An arginine stood out in the binding site, its charged side chain projecting from a helix just beside a patch of leucines. It belonged to the target, a phage tail assembly chaperone from Methylophaga sp., which was paired with an 88-residue minibinder. All structures and outcomes described here were computed, and none was measured.

Target sequence: MSEIFELDHDNTFVGDVTIPLPGKNKSKVLTLEFKWMSKQERLDYLNNVQGKDDLTALKEIVVDWENVKAEFNDENLEKLLDNYSNASLAIINYWISEGSKAKEKNS

Starting binder sequence: NEEEEEEEEEELIEQLRKIAENWVEKIEDEELREKARELVEAMFEDPETAEELEEFFEELAAEYEDEQSSILMYILAIFRLFREIVNN

In silico complex, binder last:
């Protein structure tokens, strides 16, 4: 039985996002699994995300978290965003910056 | 090839500039909108200042919350993608 090369294989990567703690001079690391996207795809994301709420915007790029004791789902993701006011900023900006760089370093 | 990469880079930069301008115009606070517009224009005019402008813009974004913070977050992401495009 020959293997089939899957064109739509899951292109994901894991990243450690530094999330500032509200009202403190400290941060914590949130470990997320992201969808990988090319430069053009990330540009398209930034163009098409206009008008979407933060939860919807993050669900398009994040597929799981690894160091959170809660289930990865809409309710808990929204709780994260409510409790950490800069989380969406940190996560999306990380994804823009690190996904492509990590891919290039490994190639 | 190098010629294809240069053409793709120029197209990405122009697309990104238009996207950034559109996000800036969504800012409701007039003072913030004017500052963001100036930063976006400066970045695209002088890519060597992109890292310094990115830091300044990050500080600016931290002063706001809610819908304005979300808009600033996306402008910051645009700065970072631009920096990747021009530094690669």
């Amino acid at each position: 039985m020959s293997e089939i090369f899957e064109l739509d294989h899951d292109n994901t990567f894991v990243g450690d996002v530094t999330i500032p703690l509200p009202g403190k001079n400290k941060s914590k690391v949130l470990t997320l699994e992201f969808k990988w996207m090319s430069k053009q795809e990330r540009l398209d994301y930034l163009n098409n995300v206009q008008g979407k709420d933060d939860l919807t915007a993050l669900k398009e790029i994040v597929v799981d978290w690894e160091n959170v004791k809660a289930e990865f789902n809409d309710e808990n993701l929204e709780k994260l965003l409510d409790n950490y006011s800069n989380a969406s900023l940190a996560i999306i900006n990380y994804w823009i910056s690190e996904g492509s760089k990590a891919k290039e370093k490994n190639s | 090839n190098e010629e294809e990469e240069e053409e793709e880079e120029e197209e990405l930069i122009e697309q990104l500039r238009k996207i950034a301008e559109n996000w800036v115009e969504k800012i409701e606070d007039e003072e913030l909108r004017e500052k963001a517009r100036e930063l976006v224009e400066a970045m695209f005019e002088d890519p060597e200042t992109a890292e310094e402008l990115e830091e300044f813009f990050e500080e600016l974004a931290a002063e706001y919350e809610d819908e304005q913070s979300s808009i600033l977050m996306y402008i910051l992401a645009i700065f970072r993608l631009f920096r990747e495009i021009v530094n690669n």

That arginine, Arg42, formed a salt bridge with Glu84 on the binder's fourth helix. Along the same binder helix, Met73, Tyr74, Ala77 and Leu81 met a largely hydrophobic target surface that included Leu43, Val49, Leu89, Ile92 and Ile96. The binder's first helix ran along the target from Lys39 to Gln50. This design served as the first lead.

Predicted affinity for the target following Q15M/A77L, with the starting design as reference, decreased sharply. Binder Gln15 had hydrogen-bonded to target Gln40, while Ala77 lay against target Ile96 and shared a backbone hydrogen bond with Asn93. The mutant could not be placed reliably on the target. Loss of the amide at 15 or crowding at 77 could have been responsible.

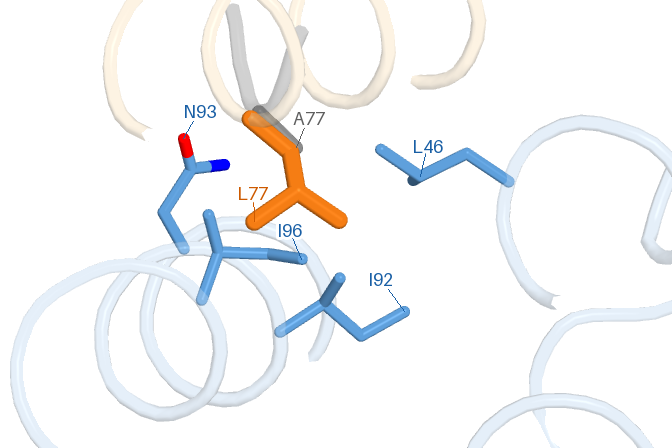
A77L laid onto the earlier pose, with the old side chain in gray, the new one in orange and target Leu46, Ile92, Asn93 and Ile96 in blue. Dashes in these pictures mark polar contacts in a single prediction; a bond that most other predictions lack is treated as absent in the text.

Relative to the current lead, L16M made the modelled interaction weaker. On the first helix, methionine rested against target Leu43 as leucine had, but neighbouring binder Gln15 lost its contact with that residue. Binder Tyr74 and Ala77 gained contact with target Leu46, evidently without compensating. The branched, less flexible leucine may have fitted Leu43 more snugly.

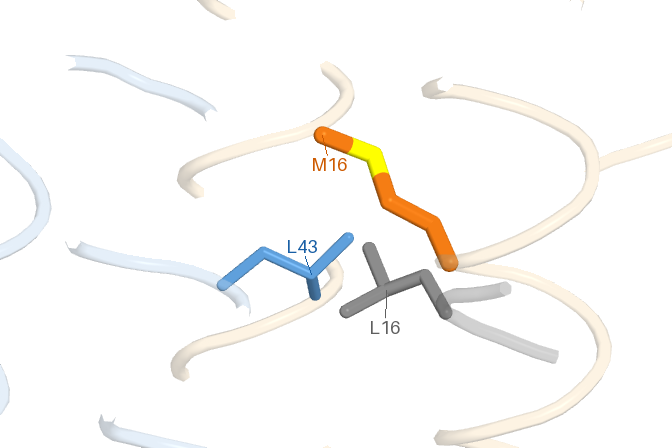
L16M beside target Leu43.

It seemed that Y74I/L76Q, when placed in the current lead, was highly unfavorable to predicted binding. The ring of binder Tyr74 had covered target Val49 and Ile92, whereas isoleucine only grazed Leu89, Ile92 and Asn93. Glutamine at 76 gave up the leucine's faint contact with Asn93, and the hydrogen bonds from binder Ala77 and Arg80 to that asparagine disappeared. Isoleucine probably lacked the ring's reach, although the two swaps were not separated.

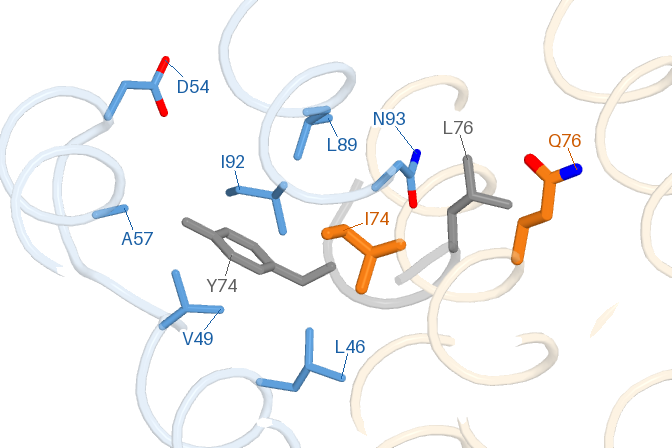
Y74I/L76Q with target residues including Val49, Leu89, Ile92 and Asn93.

Next S69R was examined, and computed binding was enhanced by it. Ser69, on the binder's fourth helix, had made no lasting contact with the target, but arginine hydrogen-bonded to target Asn86. Its long side chain presumably bridged a gap that serine could not, adding a polar contact at the edge of the site. This mutant became the current lead.

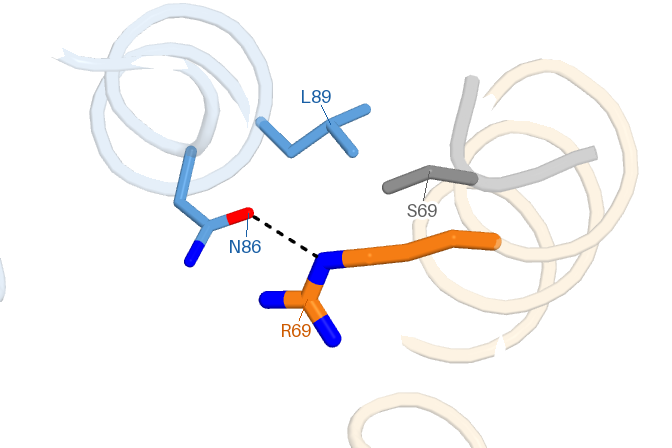
S69R near target Asn86 and Leu89.

Following Q15W/L76Y, expected affinity fell far below that of the current lead. Binder Gln15 had bonded to target Gln40 and leaned on Leu43, and binder Leu76 had lain against target Asn93. With aromatic rings at both positions, no dependable bound arrangement emerged. The added bulk may have held the helices away from the target, though neither swap could be blamed individually.

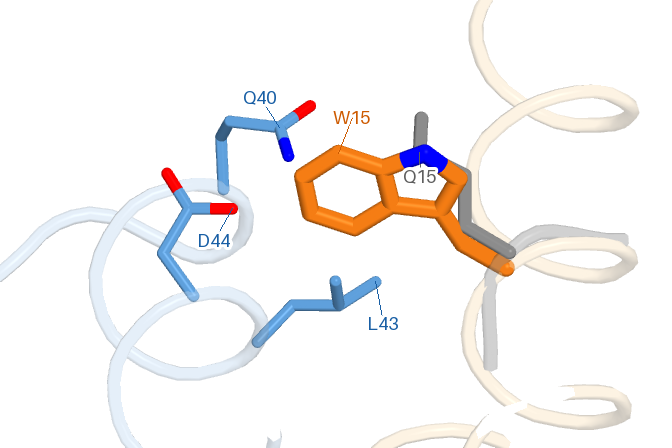
Q15W laid onto the earlier pose, with target Gln40, Leu43 and Asp44.

Compared with the current lead, R69L/Y74L made the predicted interaction much weaker. The swaps removed both the arginine that bonded to target Asn86 and the tyrosine that by then spanned target Val49, Leu89 and Ile92, and the binder's position became uncertain. A leucine side chain offers neither hydrogen bonds nor a broad ring face, so either loss could have mattered.

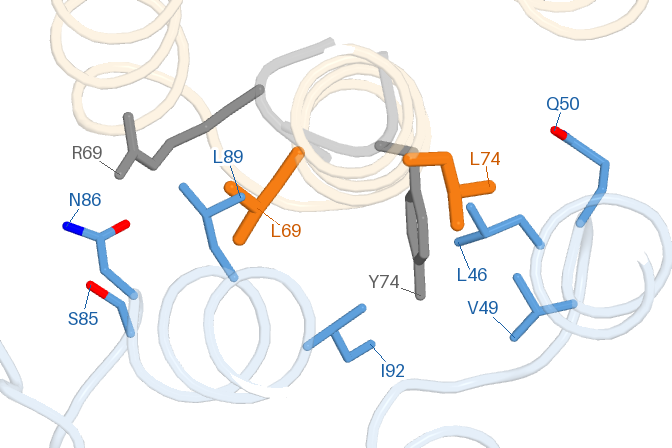
R69L/Y74L with target residues including Val49, Asn86, Leu89 and Ile92.

Placed in the current lead, R80K/E84D appeared favorable to modelled binding. Lys80 stayed against target Asn93 but lacked the arginine's hydrogen bond. Asp84 kept the salt bridge to target Arg42 and the contact with Ser100 while letting go of Lys39, and binder Ala77 gained contact with target Leu46. The shorter acid may have let the fourth helix settle closer, but the gain belonged to the pair. Both swaps were carried forward.

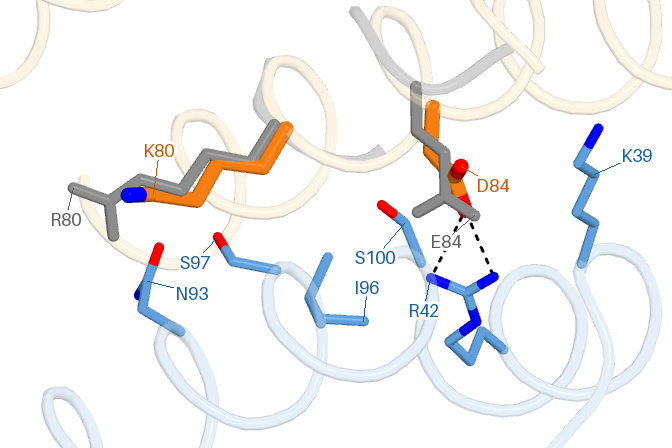
R80K/E84D with target residues including Lys39, Arg42, Asn93 and Ser100.

When L81R was examined, predicted binding was greatly diminished. Leu81, on the binder's fourth helix, had nestled against target Arg42 and Leu43, and the mutant yielded no trustworthy complex. A likely reason was that the swap put a positive charge next to the target's own arginine while removing a hydrophobic partner for Leu43.

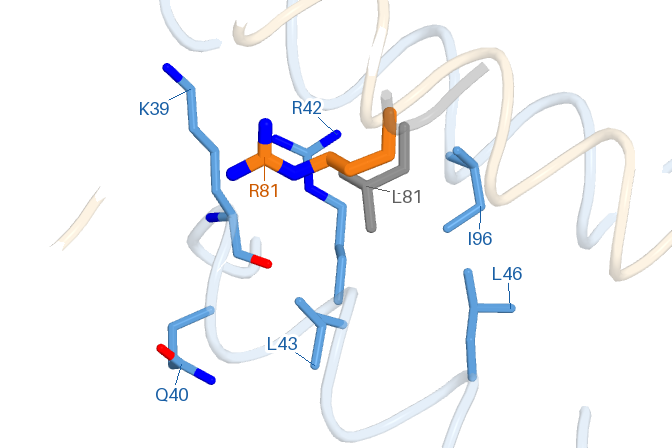
L81R laid onto the earlier pose, with target residues including Arg42, Leu43 and Leu46.

Computed affinity following M73T/A77W, with the current lead as reference, dropped steeply. Tryptophan reached target Leu46, Val49, Leu89, Ile92 and Ile96 and hydrogen-bonded to Asn93, but threonine only brushed Leu89, which methionine had covered. On the binder's first helix, Gln15 lost its bond to target Gln40, and Ile19 parted from target Leu43 and Asn47. The large ring may have acted as a wedge, gaining local contact at the expense of the other helix.

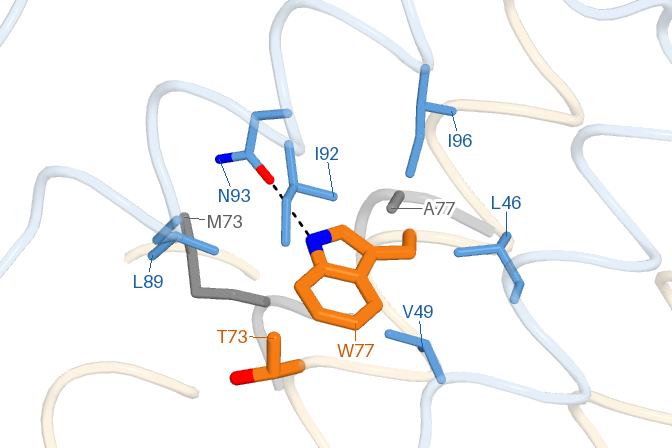
M73T/A77W among target Leu46, Val49, Leu89, Ile92, Asn93 and Ile96.

Relative to the current lead, I78L/I85N made the expected interaction far weaker. On the fourth helix, Ile78 had only skimmed target Leu46, while Ile85 lay along target Lys39. The mutant's placement was too uncertain for new contacts to be read. Asparagine is a poor helix former and a poor match for the aliphatic stem of a lysine, although the reshaped side chain at 78 might also have disturbed the binder.

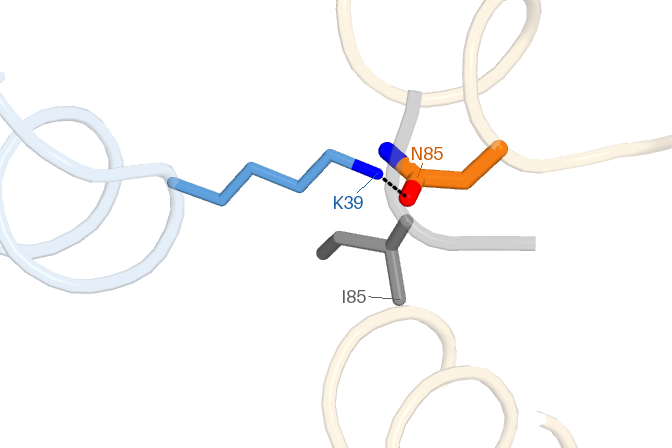
I85N beside target Lys39.

It seemed that D84H, introduced into the current lead, was unfavorable to predicted binding. Histidine touched target Lys39 and Ser100, but the salt bridge with Arg42 was gone, as was the contact between binder Ala77 and target Leu46. Aspartate and glutamate had both formed that bridge, so this single swap suggested that negative charge was what position 84 chiefly supplied.

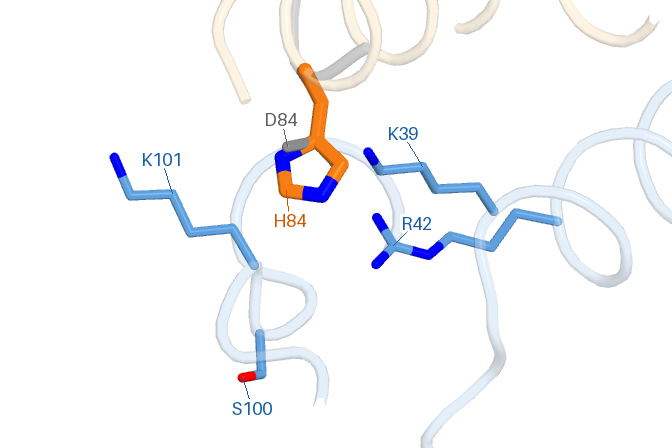
D84H with target Lys39, Arg42, Ser100 and Lys101.

The mutant I19V/F57I was then examined, and modelled binding was enhanced. Binder Ile19 had touched target Leu43 and Asn47, whereas the smaller valine met Leu46 and Asn47. Position 57, on the binder's third helix, had no persistent target contact before or after, and binder Lys80 drew away from target Asn93. A subtle reseating of the helices was possible, but the contacts did not clearly explain the gain. Both swaps entered the current lead.

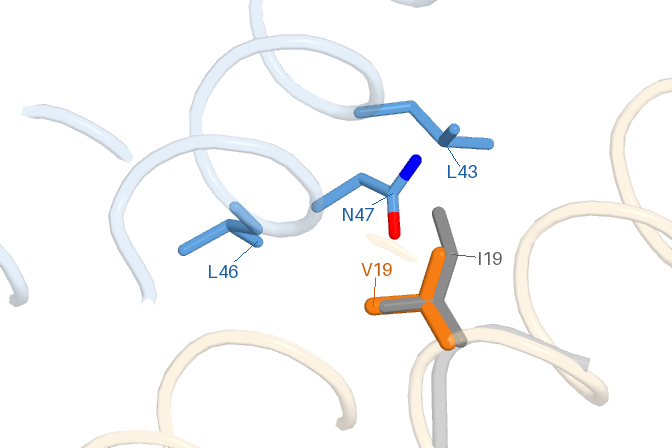
I19V with target Leu43, Leu46 and Asn47.

Predicted affinity following E10K/E41D was maintained at about the level of the current lead. These positions, on the binder's first and second helices, did not engage the target in either form, which probably explained why even a charge reversal mattered little. The bond from binder Arg69 to target Asn86, which had lapsed in the lead, reappeared. Neither swap was kept.

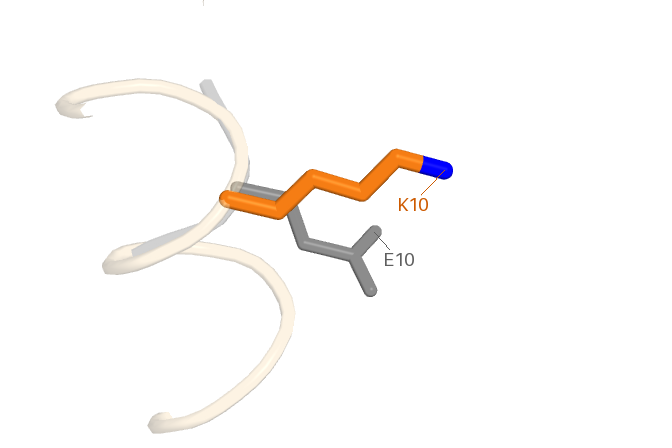
E10K, with no target residue close enough to be drawn.

Against the current lead, V19L/A77K made the computed interaction much weaker. Binder Val19 and Ala77 had both rested on target Leu46, from different helices, and no credible binding geometry was found once they were enlarged. Lysine at 77 would have brought length and charge into a tight, mostly hydrophobic spot, though leucine at 19 may have added to the crowding.

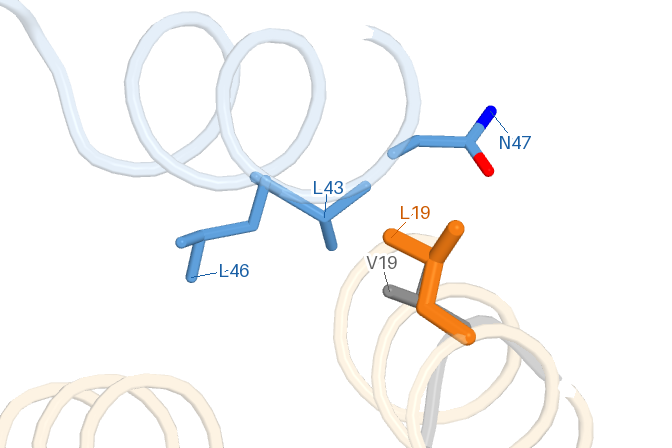
V19L laid onto the earlier pose, with target Leu43, Leu46 and Asn47.

In the current lead, L76R/A77S appeared strongly unfavorable to predicted binding. Arginine at 76 lost the leucine's contact with target Asn93. Serine at 77 hydrogen-bonded to Asn93 and touched target Ile96 in place of Leu46, and binder Met73 lost its backbone bond to Asn93. Further along, target Lys39 exchanged binder Ile85 for Leu81 and Asp84. Together the polar swaps seemed to have shifted the fourth helix.

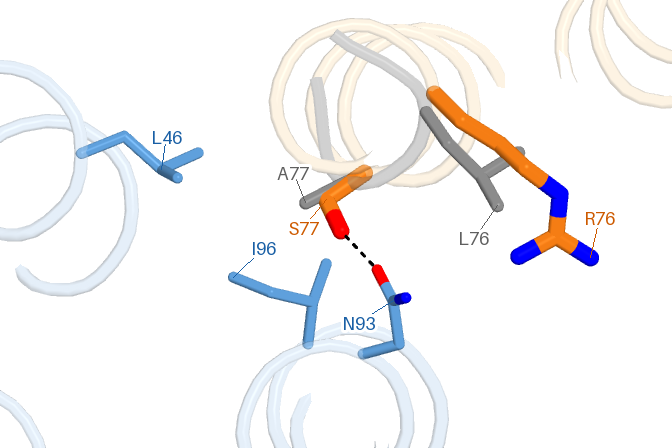
L76R/A77S with target Leu46, Asn93 and Ile96.

When L16Q/I78V was examined, expected binding was severely diminished. Gln16 still lay against target Leu43, Val78 met target Leu46 more fully than isoleucine had, and binder Val19 gained contact with Leu43. The contacts therefore did not account for the loss. One possibility was the cost of burying a polar amide against a leucine.

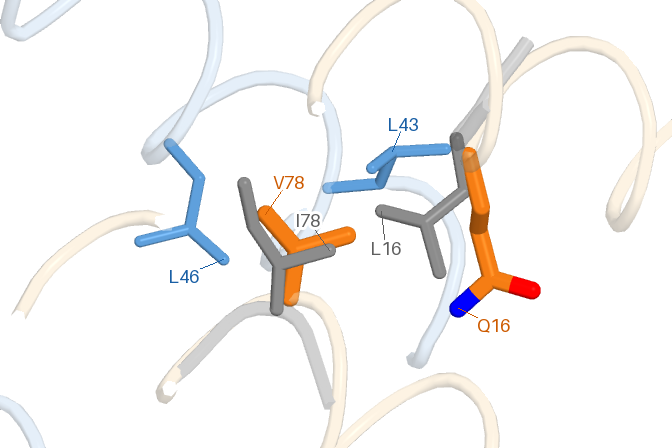
L16Q/I78V with target Leu43 and Leu46.

The best design overall was thus I19V/F57I/S69R/R80K/E84D. It was predicted to bind far better than the starting design, and its interface was modelled with confidence.

Final binder sequence: NEEEEEEEEEELIEQLRKVAENWVEKIEDEELREKARELVEAMFEDPETAEELEEFIEELAAEYEDEQRSILMYILAIFKLFRDIVNN

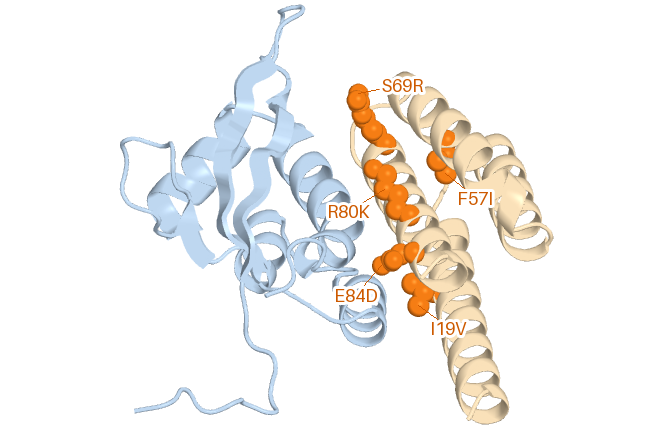
The whole final complex, with the target in pale blue, the binder in pale orange and the side chains that differ from the start as orange spheres.

Taken together, the predictions favored two binder helices closely fitted over the target's hydrophobic patch. On the first, Leu16 covered target Leu43, a compact Val19 met Leu46 and Asn47, and Trp23 lay against Val49 and Gln50 while bonding to the Leu46 backbone. On the fourth, Met73 covered target Leu89, the broad ring of Tyr74 spanned Leu46, Val49, Leu89 and Ile92, and a small Ala77 sat by Leu46 and Asn93. Aliphatic side chains at binder positions 76, 81 and 85 completed this surface.

Around it, the predictions favored polar partners, notably an acid at binder position 84 for target Arg42 and an amide at 15 for target Gln40. Arginine at 69 improved predicted binding, although its bond to target Asn86 was absent from the final model. The predictions disfavored losing the charge at 84, placing arginine at 81 or exchanging Leu16 for methionine. Mutants with a larger or more polar residue at 77, an aliphatic one at 74 or a hydrophobic one at 15 also fared poorly, but each carried a second swap, so those cautions were less certain.